Side-chain preferences of a minibinder against COP9 signalosome subunit 8

A helical proline is the most distinctive residue of this site on arthropod COP9 signalosome complex subunit 8, offering a small nonpolar ring among charged and polar neighbours. The binder is a 66-residue helical minibinder. All structures and outcomes here are computational predictions, and none has been tested experimentally.

Target sequence: MDMISNYKSLVSNLERQELNAAMNGPASPQIYGQLLAIYLLINDLPNAKLLWKRIPNEIKQSNPEIQAVWNVGVKLFKRELSDIYSLVDSVEWPLHLKNIMNCIKEATRNRMLNLIGKAYSYIRLDDVSSFLGYDETQTIEKIHALGWQYDCETRFVTPKKMPNTMDDSSNSTLDELMIKLTELVSFLEN

Starting binder sequence: GMTLKEVAEIKRDDVAALKAEFEQELAELEAAGDPADAEDILQAKLSIMRLQSKYNELEQIIAENS

The proline is target P46. At the start, binder L18 and L51 rest against it, while binder V15 and L18 meet target L50. Binder L4, V7 and I61 cover a second nonpolar patch formed by target L19, A22 and M23. Binder K11 and K54 form salt bridges with target E18 and E15, respectively. Each round makes one binder substitution in the best design so far.

1. R50P makes predicted binding much weaker. The arginine, in the binder's second helix, lies against target D44, and with proline the binder has no reliable placement. Proline removes the positive charge and lacks the backbone NH a helix needs, so either could be responsible. R50 stays.

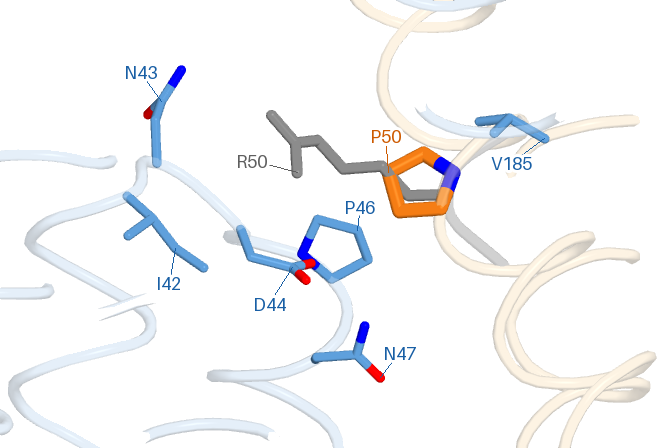
R50P overlaid on the earlier pose near target N43, D44 and P46, with the old side chain gray, the new one orange and target residues blue. In every panel, a dashed line is a polar contact in that particular model; only those that persist from model to model count as bonds in the text.

2. M49V leaves predicted binding about the same. Neither methionine nor valine keeps a steady target contact from this second-helix position, which probably explains the indifference. The starting design remains the best so far.

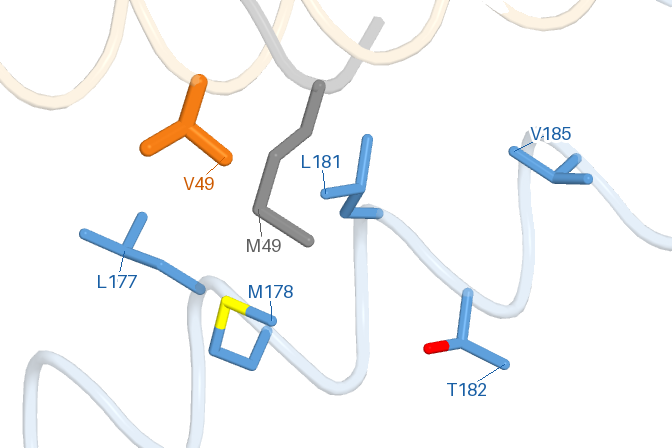
M49V with target L181, T182 and V185.

3. L51I underperforms badly in silico. The second-helix leucine sits against target P46, whereas the isoleucine variant cannot be placed with confidence. The two are equal in size and similarly nonpolar, so shape is the likely issue: isoleucine branches closer to the backbone and may fit the ring poorly. L51 is retained.

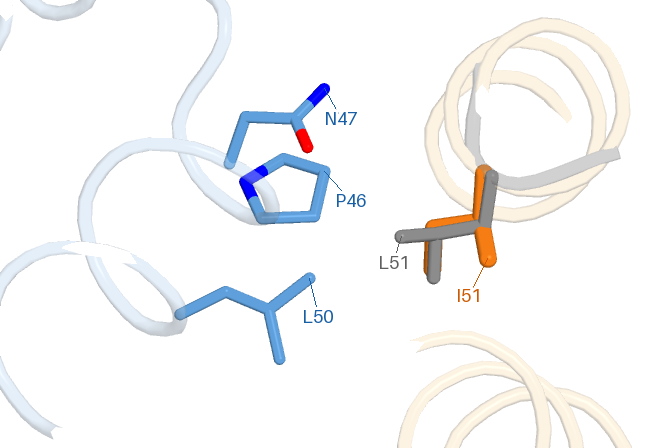
L51I overlaid on the earlier pose beside target P46, N47 and L50.

4. I61M is predicted to diminish binding sharply. Near the end of the second helix, isoleucine touches target L19, and methionine leaves the complex uncertain. A more flexible chain may cover that leucine less effectively. The substitution is dropped.

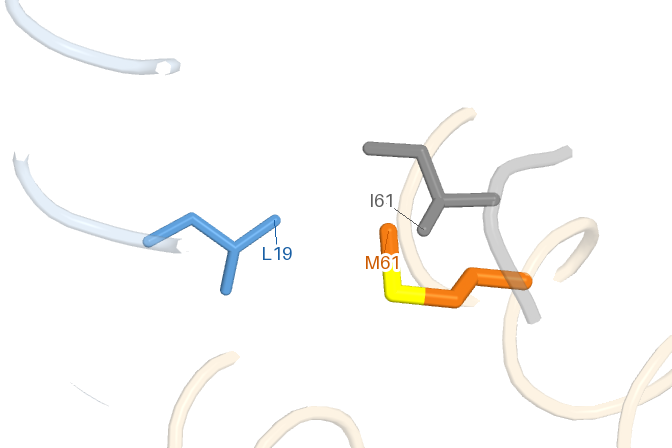
I61M beside target L19.

5. With N56M, predicted binding is weaker. This second-helix asparagine has no lasting contact with the target, yet the methionine variant lacks a dependable binding mode. The contacts do not explain the loss, and N56 stays.

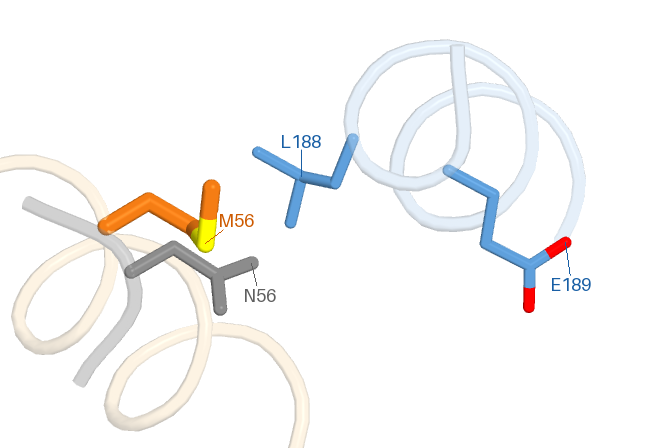
N56M with target L188 and E189.

6. R50T underperforms by a wide margin in silico. Arginine's contact with target D44 gives way to an unresolved arrangement. Threonine keeps the backbone NH that proline lacks, which suggests that losing arginine's reach or charge matters in itself, although threonine is also a mediocre helix former. R50 is kept.

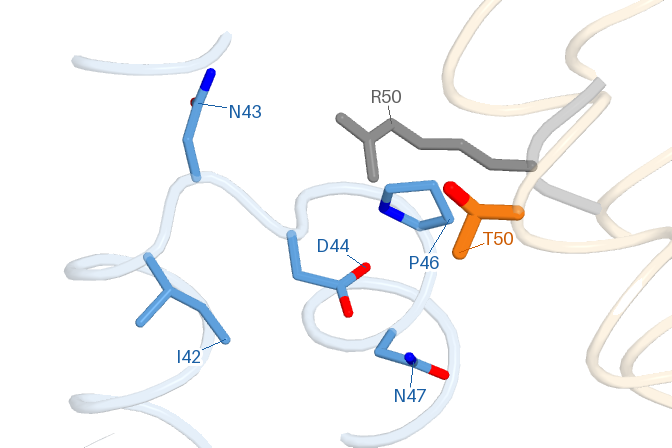
R50T near target N43, D44 and P46.

7. M49R is predicted to boost binding. Where methionine has no steady partner, arginine reaches V185 near the target's C-terminus. Its long side chain may add packing while leaving the charged tip in water. This variant becomes the best design so far.

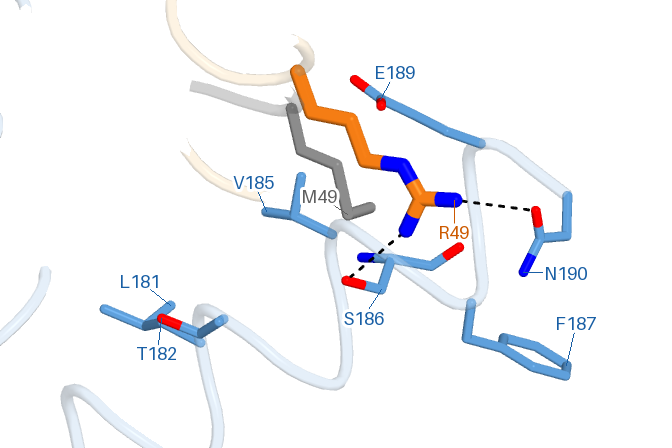
M49R with target T182, V185 and E189.

8. E39D makes no appreciable difference to predicted binding. The second-helix glutamate lies against target R79 and forms a salt bridge with it, while the shorter aspartate only grazes it. Binder D40 takes up a bridge to R79 and binder I61 regains contact with target L19, which may compensate. E39 stays.

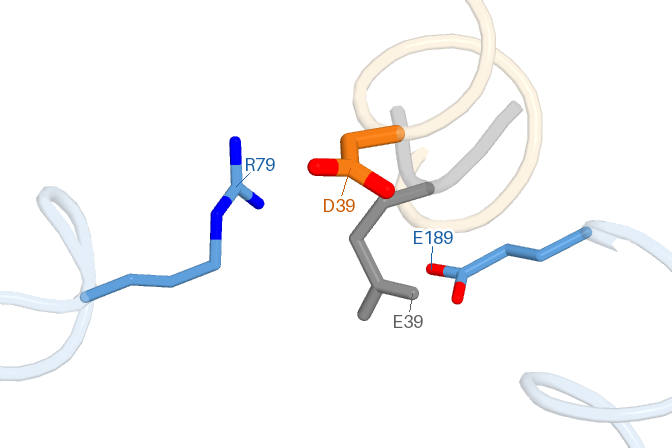
E39D with target R79 and E189.

9. R50Y gives far weaker predicted binding. In the best design so far, the arginine touches target D44 and hydrogen-bonds to the backbone of target N43. Tyrosine yields no convincing complex, so bulk alone seems a poor replacement for a flexible, positive donor beside this acidic loop. It is not carried forward.

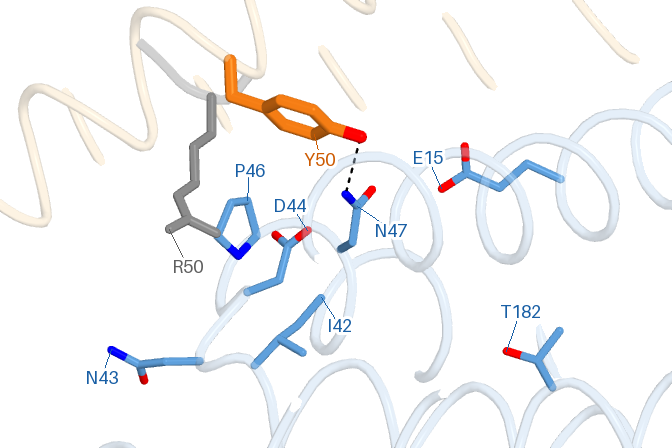
R50Y near target I42, N43 and D44.

10. L18K is predicted to diminish binding greatly. From the first helix, leucine spans target P46 and L50, and with lysine the binder's position becomes doubtful. The likely cost is putting a charge against nonpolar side chains. L18 remains.

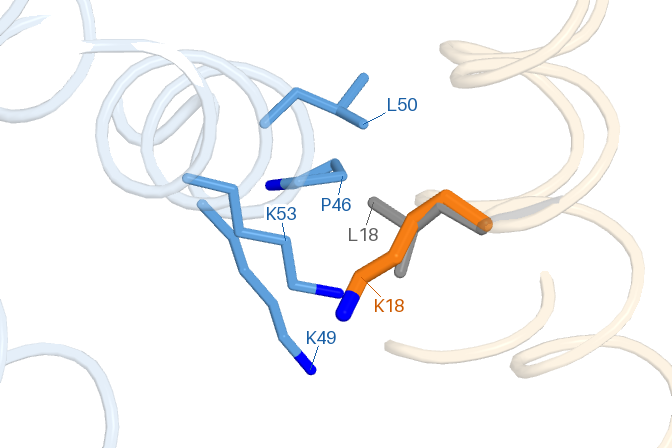
L18K overlaid on the earlier pose near target P46, K49, L50 and K53.

11. S47V heavily underperforms in silico. The small second-helix serine sits against target P46, and the valine variant finds no trustworthy fit. There may be too little room for a branched side chain, so serine stays.

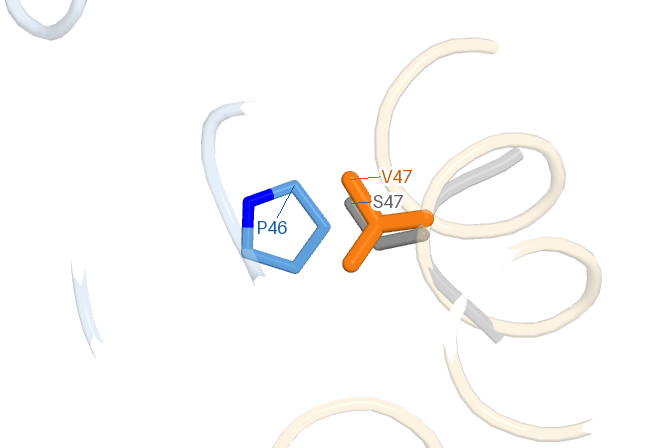
S47V overlaid on the earlier pose beside target P46.

12. With F22Y, predicted binding is stronger. The first-helix phenylalanine only brushes target P46, whereas tyrosine hydrogen-bonds to target K49, a plausible benefit of the added hydroxyl. Other contacts adjust too: the salt bridge to target R79 passes from binder E39 to D40, binder R50 moves its hydrogen bond from the backbone of target N43 to that of I42, and binder I61 meets target L19. Y22 joins R49 in the best design so far.

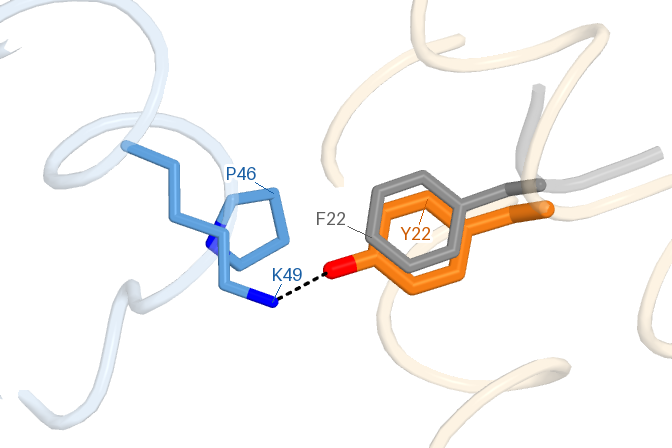
F22Y with target P46 and K49.

13. R49M, which restores the starting residue, makes predicted binding much weaker. By now the arginine only skims target I179, and methionine similarly skims target L181. However, the binder shifts, and its E39 and I61 lose their contacts with target R79 and L19. Arginine seems to support the overall placement in a way its own slight contact does not explain. R49 is kept.

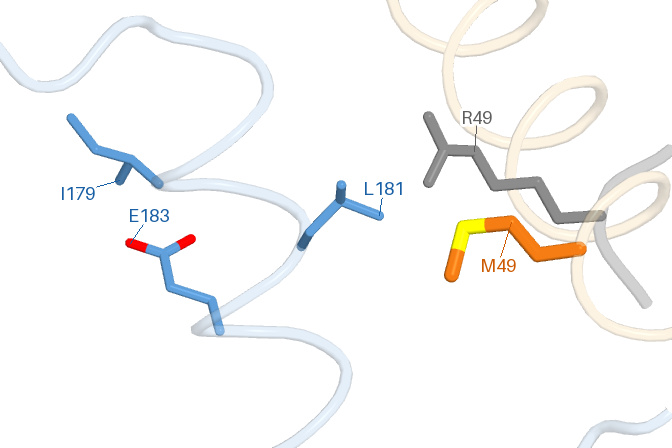
R49M with target I179, L181 and E183.

14. K54Y is predicted to diminish binding severely. The second-helix lysine pairs with target E15, and no well-defined complex emerges with tyrosine. A neutral ring cannot replace that salt bridge, which is the probable cause. K54 stays.

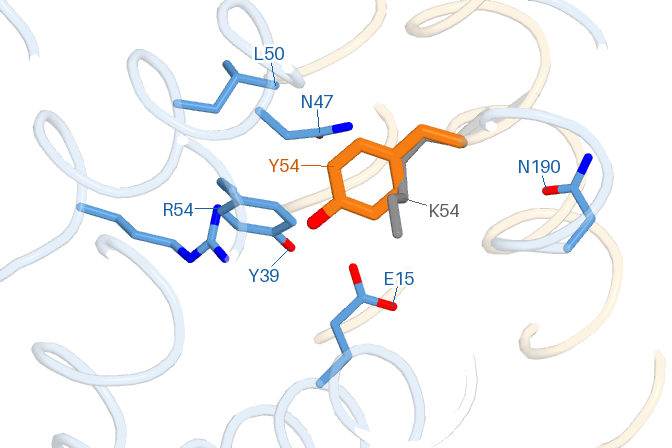
K54Y overlaid on the earlier pose near target E15, N47 and L50.

15. E39Y performs about level with the best design so far in silico. Tyrosine lies against target R79 as glutamate does, while the binder shifts and its R50 regains a hydrogen bond to the backbone of target N43. Together with E39D, this suggests a tolerant position. The substitution is not adopted.

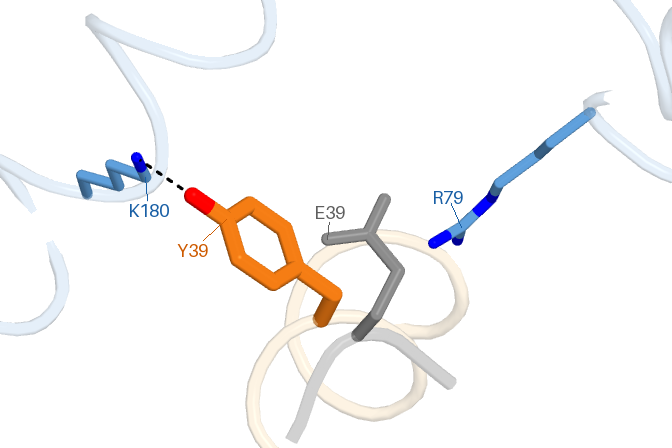
E39Y with target R79 and K180.

16. With E57T, predicted binding is far weaker. The second-helix glutamate sits close to the like charge of target E15, so removing it might look helpful, but the threonine variant has no secure placement. The contacts do not account for this, though threonine's lower helix propensity could contribute. E57 remains.

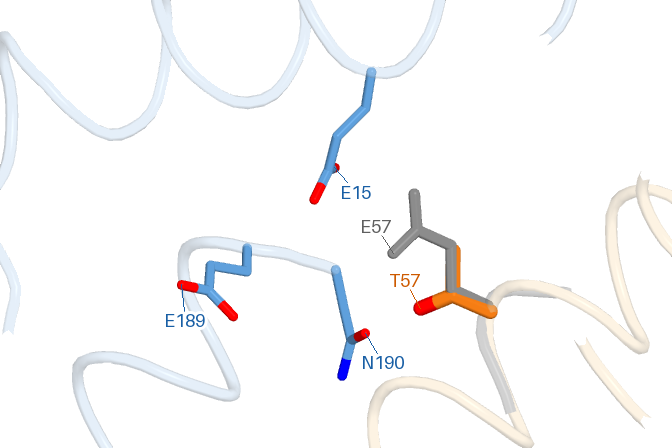
E57T overlaid on the earlier pose with target E15, E189 and N190.

17. S47I strongly underperforms in silico. Serine fits against target P46, whereas isoleucine leaves the binding mode unsettled. As with valine, a larger, branched residue probably crowds the ring. S47 is retained.

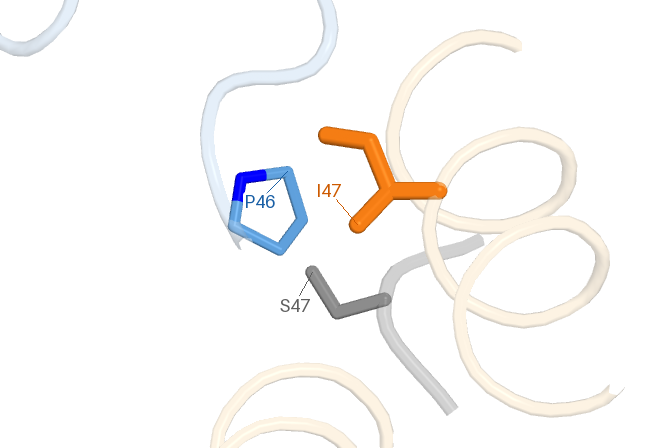
S47I beside target P46.

18. K11R is predicted to boost binding greatly. In the first helix, both residues form a salt bridge with target E18 and lie against target L19 and R54, despite the latter's like charge. Binder V15 and I61 actually lose their contacts with target L50 and L19. Arginine's broad, flat guanidinium group may pair and pack more favorably, but the contacts alone do not explain so large a gain. R11 is carried forward.

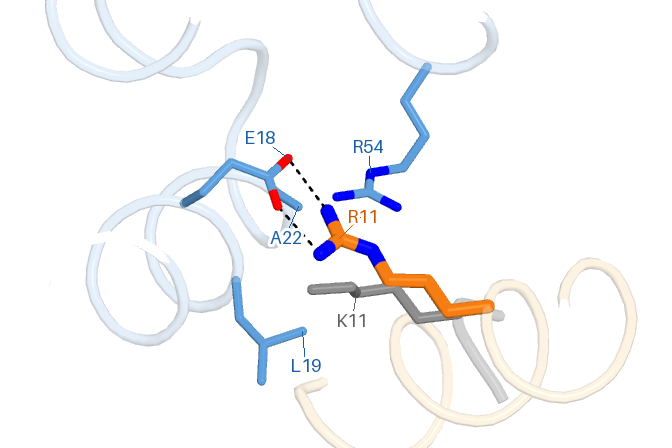
K11R with target E18, L19, A22 and R54.

The best design overall combines K11R, F22Y and M49R. Its predicted binding is far stronger than that of the start, and its interface is modelled with confidence.

Final binder sequence: GMTLKEVAEIRRDDVAALKAEYEQELAELEAAGDPADAEDILQAKLSIRRLQSKYNELEQIIAENS

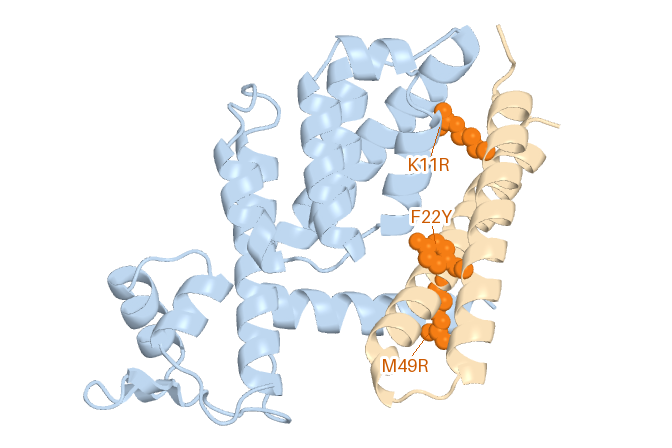
The final complex, with the target pale blue, the binder pale orange and the side chains changed by K11R, F22Y and M49R as orange spheres.

For this target, the predictions favor a close fit around P46, supplied by binder L18, L51 and a small residue such as S47. The target's L19, A22 and M23 patch takes nonpolar cover from binder L4 and V7, beside a backbone hydrogen bond from binder M2 to target M23.

Around those patches, they favor long polar side chains: binder R11 for target E18, binder K54 for target E15, binder R50 for the target's D44 loop and binder Y22 for target K49. Binder D40 pairs with target R79, while binder position 39 accepts glutamate, aspartate or tyrosine. Arginine is preferred at binder position 49 even without a steady partner in the final complex.

The changes to avoid in the binder are lysine at 18, branching next to the backbone at 47 or 51, and neutral replacements at 50 or 54. Binder N56, E57 and I61 also deserve caution, since the one substitution tried at each weakens predicted binding even though none shows a clearly favorable contact in the final interface.